The target is the YlqD protein from Brochothrix: MNILQRIQVKRVLTTEALEHIQESFDLKKKQLQMEIEQLKFQQKKQLHLSKQPEDKITAYFVNEIEKREEQLAIIVYEGDQLNILPLGSEIIEREVEALVPIKVGDQWSSIQTNKEIVIKDDIIIEIRTR

The starting binder is a nanobody, numbered sequentially along its chain: EVQLVESGGGLVQPGGSLRLSCAASGVTFSSYRMGWFRQAPGKGREFVATHDIDGGSGRTNYADSVKGRFTISRDNAGNSVYLQMNSLRAEDTAVYYCLFRVLGYAGLGGEYAYWGQGTQVTVSS

Here is the predicted structure of the unmutated complex.
Amino acid sequence: MNILQRIQVKRVLTTEALEHIQESFDLKKKQLQMEIEQLKFQQKKQLHLSKQPEDKITAYFVNEIEKREEQLAIIVYEGDQLNILPLGSEIIEREVEALVPIKVGDQWSSIQTNKEIVIKDDIIIEIRTR
Amino acid sequence: EVQLVESGGGLVQPGGSLRLSCAASGVTFSSYRMGWFRQAPGKGREFVATHDIDGGSGRTNYADSVKGRFTISRDNAGNSVYLQMNSLRAEDTAVYYCLFRVLGYAGLGGEYAYWGQGTQVTVSS
């Protein structure tokens, strides 16, 4: 019988990893900022040109801008947190799921131990059992 | 799908206290972040306080503007977080949004993030 177990994947924060992650954060931040500005521009255009009620146009664009501002807030916060971590730190990259075989006689506490995968520069360097 | 239920907002005098609550349901992740961001009229949404739920110590973080006045905590199950807000000031007036965010640098831009509907906090004499 198999059960699902969630496993943390941690990355060693090398100079190269930090630069790559920072570039990704910066790119996404700029993309979201441009989308917000474009939505604001289109809102002004629609309010001027459209025959639809102003409250309906406003509700649509406020919702679309809010979605982008929510994402932007997360990117800003997480980018700031990255900047305070020392090089060599292990950062959580994601969780993955594994199928773990179990049978009668297994020690339940041994199955319940947390597992971690540690990667450095695209190489699995350690698999921990906690 | 993660669902969030927020409560605890209201009107309070300067120097007063409020406690916000946020409960998450439908959680299938073992490593996540819960906490609050706030948004004042005409401003962007800004970080207030977060609590990581990662099987370990559960790191907390605070914005500089609230350090020493606000305290984030969680229940034993980790599916609910609380924000104790003391010594409230007029500049704390905002809509406070609960965040649930899967931990990790994968999924940039909120792909694994969930927000509450917001609760108004108003600090006025």

All structures and binding outcomes here are computed predictions, not measurements.

Round 1 introduces R33Y into the binder's CDR1, a predicted improvement that becomes the current lead. Arg33 rests on target Tyr77 and forms a salt bridge with Glu78. Tyrosine packs against both and hydrogen-bonds to Glu78. This broader fit to the helix may outweigh the lost charge pair and some lost CDR1 hydrogen bonds.

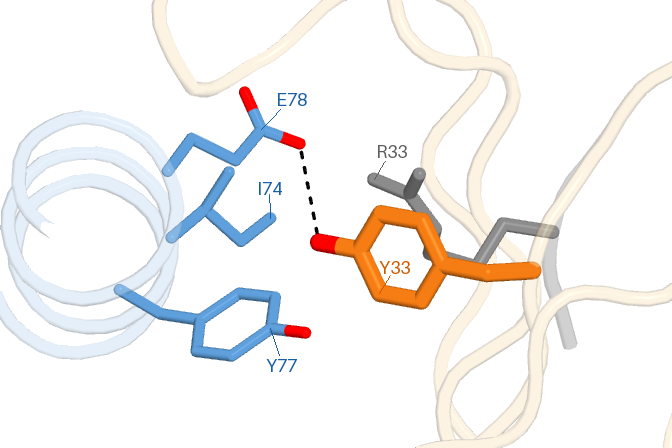
R33Y, with the old side chain in gray, the new in orange, and target Ile74, Tyr77 and Glu78 in blue. Throughout, dashed lines are the polar contacts of just the one model drawn; only those that persist from model to model count as bonds in the text.

Round 2 compares G55Y, in CDR2, with the current lead, and predicted binding is equivalent. Neither glycine nor tyrosine holds a steady target contact in this model, so the ring appears to add nothing. The swap is dropped.

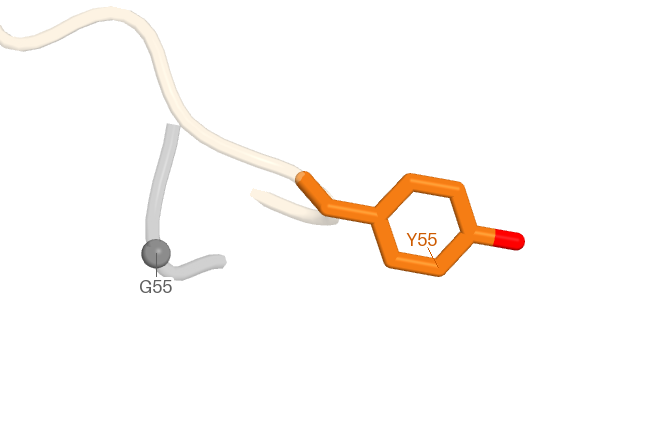
G55Y, with the old binder laid onto the new pose.

In round 3, the model says S31T with Y33R likely diminishes binding, so neither is kept. Thr31 adds contact with target Gln8, while Arg33 regains its salt bridge but stops packing against target Glu78. Given round 1, losing the aromatic ring is the likelier cause.

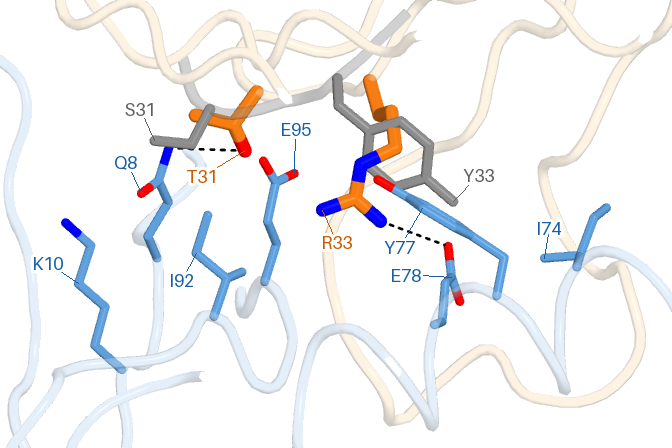
Y33R and S31T near target Gln8, Tyr77, Glu78 and Ile92.

Round 4 makes S30N and S31W, and the binder is expected to bind as before. Neither new side chain settles on the target. Binder Tyr32 takes over Ser31's contact with target Ile92, perhaps compensating, while binder Arg101 leaves target Ile74. The current lead stands.

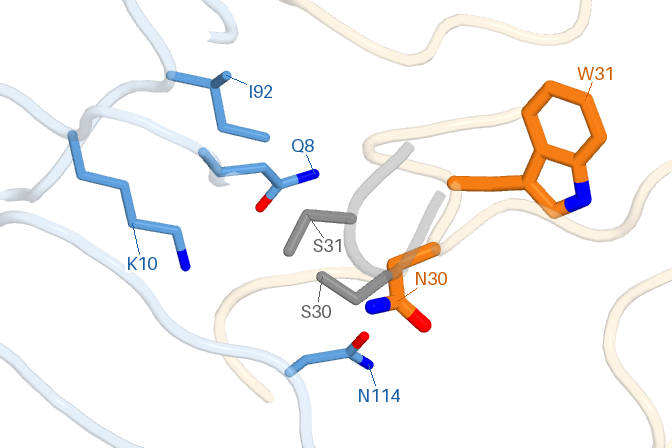
S31W and S30N near target Gln8, Lys10 and Ile92.

After S57G in round 5, predicted affinity is the same. This CDR2 position has no stable target contact with or without its hydroxyl group, and the swap is set aside.

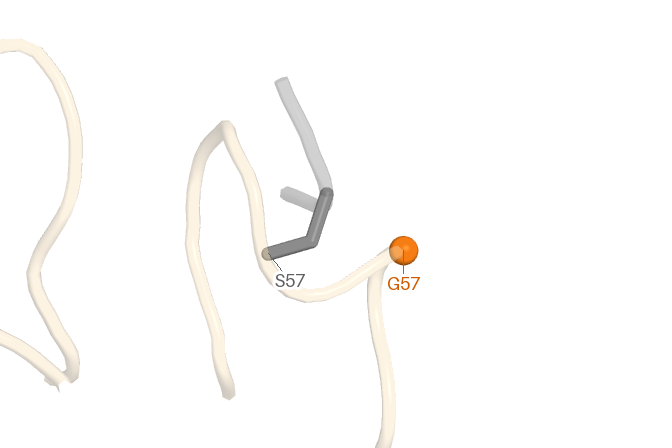
S57G, with no target residue close enough to draw.

Introduced together in round 6, T28R, G104A, Y105D and A106V are neutral for predicted binding and are not kept. The pose shifts. Binder positions 28 and 104 lose hydrogen bonds to target Arg6 and Ile92, and position 105 leaves target Glu93. New packing of binder Val106 on target Val96, and binder Leu103 on target Gln8, may offset this.

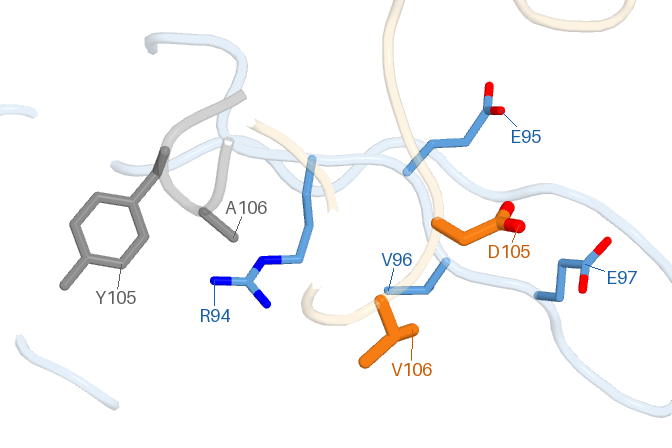
Y105D and A106V near target Arg94, Glu95 and Val96, with the old binder overlaid on the new pose.

Round 7 sets F29A, Y33V, Y105V and A113Y against the current lead, and predicted binding is far worse. In a shifted pose, Val33 only grazes target Tyr77 and loses Glu78, Ala29 leaves target Glu95, and binder Asn61 loses its hydrogen bond to Tyr77. Val105 finds target Phe25 and Ile91, and Tyr113 meets target Ile74. Valine may be too short at position 33, but no swap is isolated, and all are dropped.

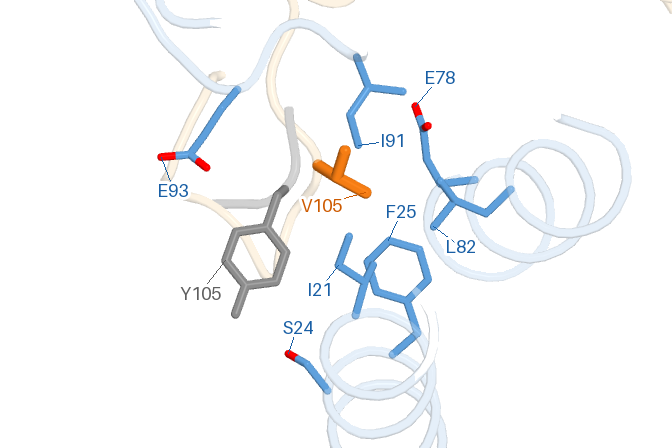
Y105V near target Phe25, Ile91 and Glu93.

In round 8, the model suggests R59M with L108M has no effect on binding. Met59 gives up arginine's hydrogen bond to target Gln81. Met108 retains target Ser24 and Lys28 but releases Phe25 and Ile75. The lost contacts seem dispensable here, and the current lead stays.

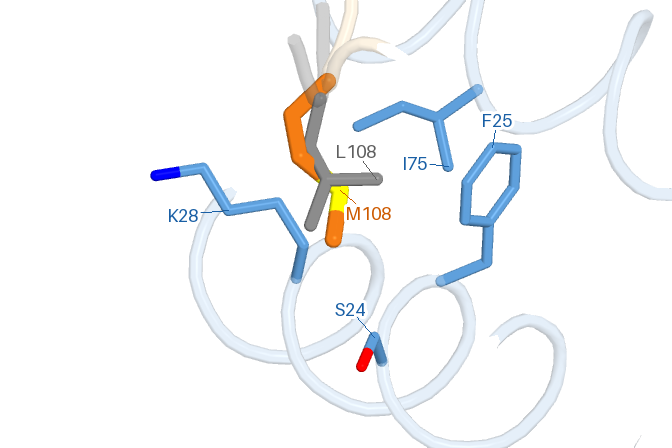
L108M among target Ser24, Phe25, Lys28 and Ile75.

With S30L and G109I in round 9, the binder is predicted to bind about as readily as before. Glancing contacts become packing, Leu30 against target Gln8 and Ile109 against target Gln71 and Ile75. Binder Leu108 loses target Phe25, however, possibly cancelling the gain. Neither swap is kept.

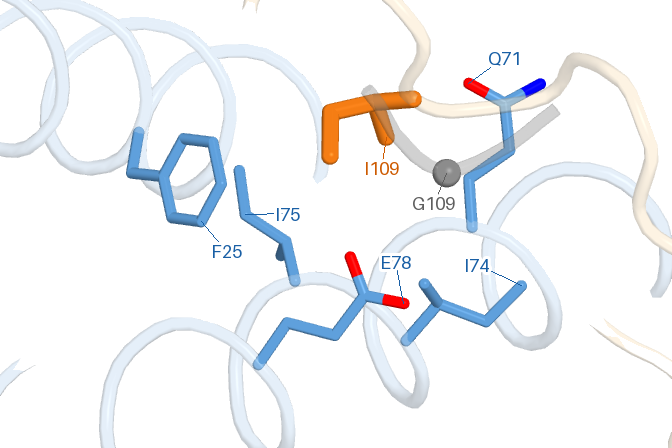
G109I beside target Gln71, Ile74 and Ile75.

After F29S and G104N in round 10, predicted affinity is higher, and both enter the current lead. Locally they lose contact: Ser29 only brushes target Glu95, and Asn104 lacks glycine's backbone hydrogen bond to target Ile92. Binder Tyr105, though, now meets target Phe25 and pairs its backbone with the target strand at Ile92 and Glu93. Better seating of CDR3 may explain the gain, which cannot be assigned to either swap alone.

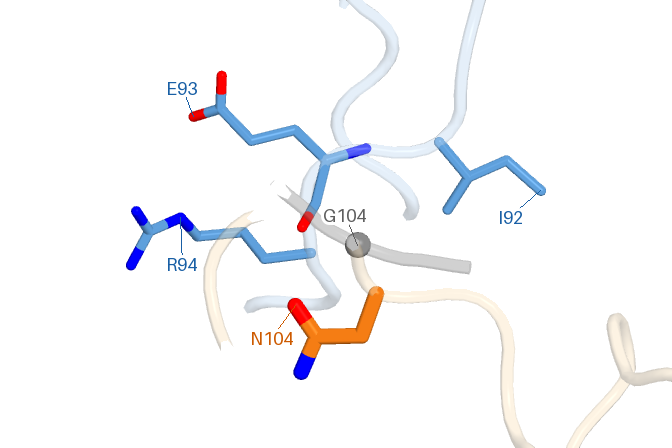
G104N beside target Ile92, Glu93 and Arg94.

Round 11 introduces R101T, L103T, Y105F and G110N into CDR3, a predicted setback that is discarded. Thr101 loses target Ile74 and the salt bridge to Glu78. Phe105, lacking the hydroxyl, loses hydrogen bonds to target Arg11 and Glu93, and moves toward Leu82 and Leu85 without its strand pairing. Thr103 still packs on the strand, and Asn110 makes no lasting contact. The lost polar anchors are a plausible cause.

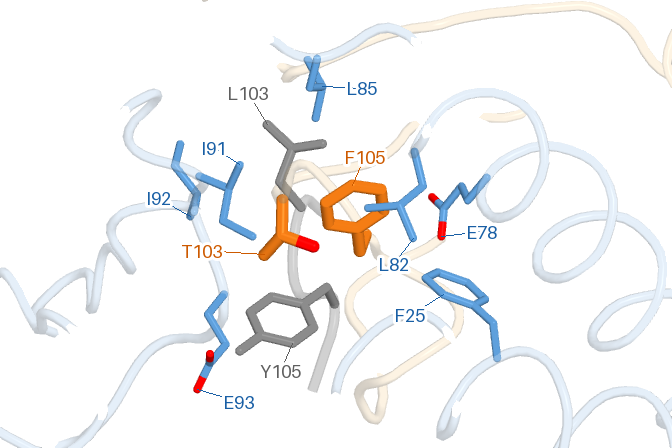
Y105F and L103T near target Phe25, Leu82, Leu85, Ile92 and Glu93.

Round 12 compares G55Y, S57G, N104G and Y112N with the current lead. Predicted binding is better, and all are carried forward. Where glycine made no steady contact, Tyr55 lies against target Gln81, Leu85 and Ile91. Binder positions 57 and 112 stay off the target, and 104 still only skims the strand. Covering this largely hydrophobic patch probably helps, but G55Y alone is neutral in round 2, so any benefit seems to depend on the surrounding sequence.

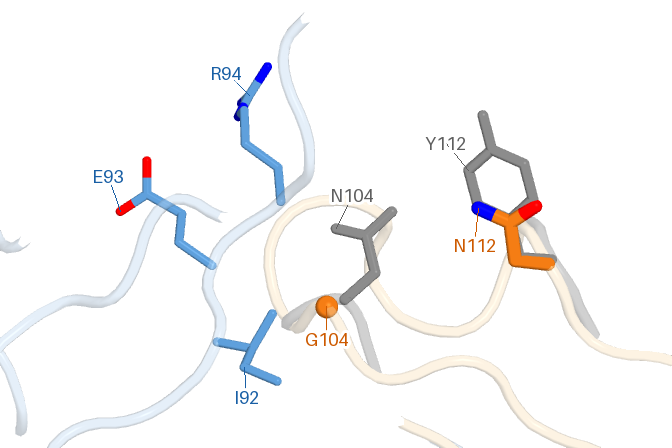
N104G and Y112N, with target Ile92, Glu93 and Arg94.

In round 13, the model indicates that Y33W, I53E, G107H and G109S likely diminish binding. Trp33 preserves tyrosine's contacts, His107 reaches target Arg94, and Ser109 remains peripheral. Glu53 loses isoleucine's packing on target Tyr77, while binder Leu108 loses target Ser24, Lys28 and its backbone hydrogen bond to Gln71. Either disruption could be responsible, and the set is dropped.

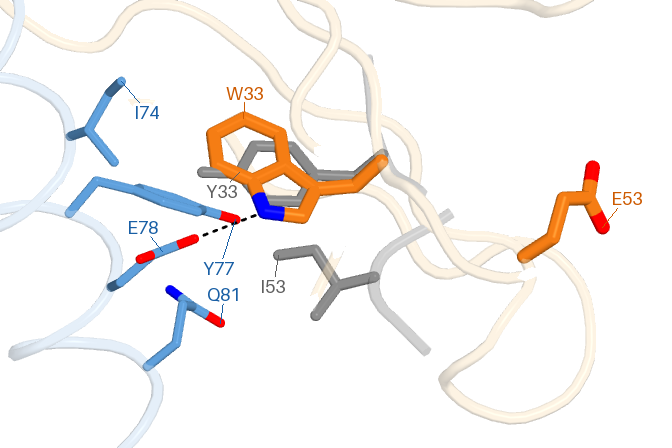
Y33W and I53E near target Tyr77, Glu78 and Gln81.

With D54Y and Y55W in round 14, the binder is expected to bind less readily, so the current lead holds. Trp55 covers the same target residues as tyrosine, and position 54 remains marginal. Binder Leu108 loses its backbone hydrogen bond to target Gln71, but the local contacts do not explain the decline.

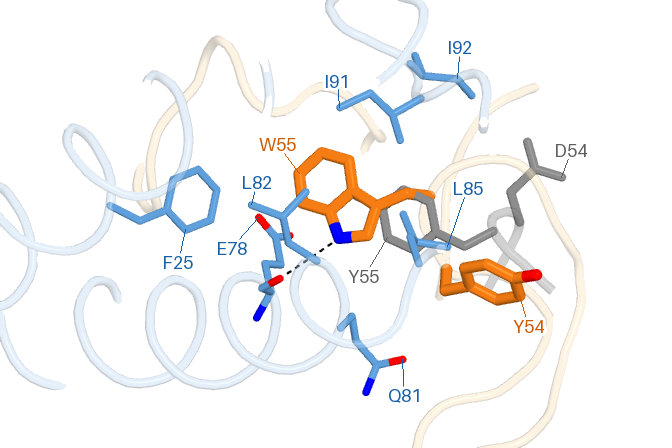
Y55W and D54Y near target Gln81, Leu85 and Ile91.

After T28L, L99I, Y105T and G110R in round 15, predicted affinity is lower, and none is kept. Ile99 retains target Ile74, while Leu28 and Arg110 make little or no contact. Thr105 replaces tyrosine's whole network with a backbone hydrogen bond to target Arg94. The pose shifts and binder Ala106 unpairs from target Glu93, suggesting a loosened CDR3 that new contacts from binder Tyr55 cannot offset.

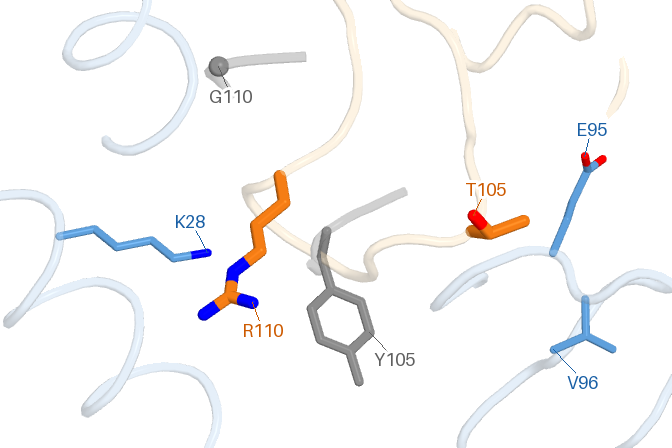
Y105T and G110R near target Lys28, Glu95 and Val96, with the old binder overlaid on the new pose.

Introduced in round 16, D54I and L108W are a setback for predicted binding and are discarded. Ile54 gains packing on target Ile92. Trp108 keeps target Phe25 but trades Ser24, Lys28 and Gln71 for Ile21, Ile91 and Glu93. Binder Tyr105 already uses that surface, so the bulky indole may crowd it.

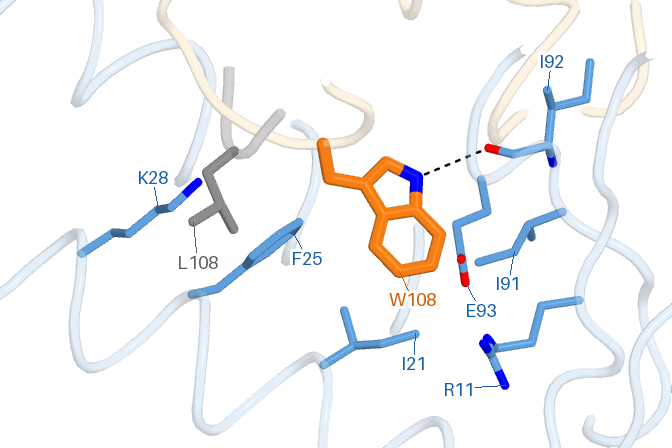
L108W among target Ile21, Phe25, Ile91 and Glu93.

Round 17 tests Y105D alone against the current lead. Predicted binding is worse, and tyrosine stays. Asp105 merely brushes target Glu93, losing the hydrophobic packing, side-chain hydrogen bonds and strand pairing. A short acid seems poorly suited to a nonpolar patch beside a glutamate. The same swap may be tolerated in round 6 because Tyr105 has less to lose there and other swaps accompany it.

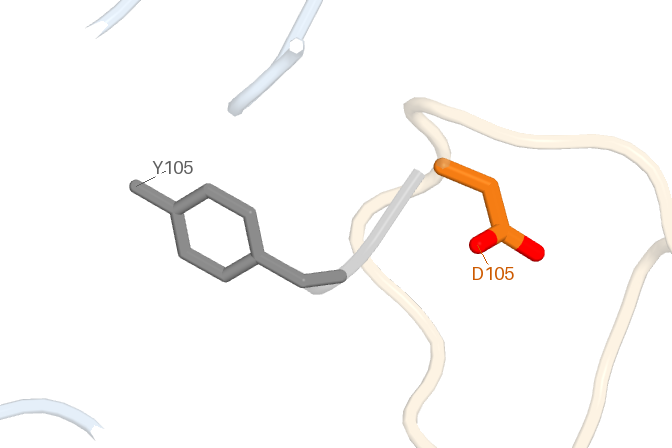
Y105D, with the old binder laid onto the new pose.

The best design overall comes from round 12 and is predicted to bind far better than the start. It carries F29S, R33Y, G55Y, S57G and Y112N: EVQLVESGGGLVQPGGSLRLSCAASGVTSSSYYMGWFRQAPGKGREFVATHDIDYGGGRTNYADSVKGRFTISRDNAGNSVYLQMNSLRAEDTAVYYCLFRVLGYAGLGGENAYWGQGTQVTVSS

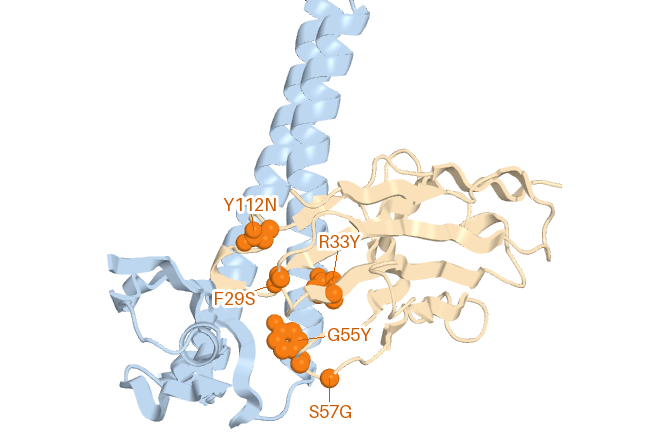
The final complex, with the target in pale blue, the binder in pale orange and side chains that differ from the start as orange spheres.

The predictions favor a binder that grips both the target helix around Tyr77 and the strand from Ile91 to Arg94. On the helix, they prefer tyrosine to arginine at binder position 33, combining aromatic packing with a hydrogen bond to target Glu78. Binder Phe37, Phe47, Ile53, Leu99 and Trp115 supply hydrophobic contact around target Ala73, Ile74 and Tyr77, and binder Thr50 and Asn61 hydrogen-bond to Tyr77. Positive charge meets the target's acids, with binder Arg45 facing Glu66 and Glu70, and binder Arg101 facing Glu78.

Toward the strand, the models favor binder Tyr105, with its ring against target Ile21, Phe25 and Ile91, its hydroxyl hydrogen-bonded, and its backbone paired to the strand alongside binder Ala106. They also favor binder Tyr55 where it can reach target Leu85 and Ile91, and a medium-sized hydrophobic residue at binder position 108. They argue against small or acidic replacements for a well-seated Tyr105. On the weaker evidence of combined swaps, they also disfavor shortening binder residue 33 or 101, placing an acid at 53, or putting tryptophan at 55 or 108.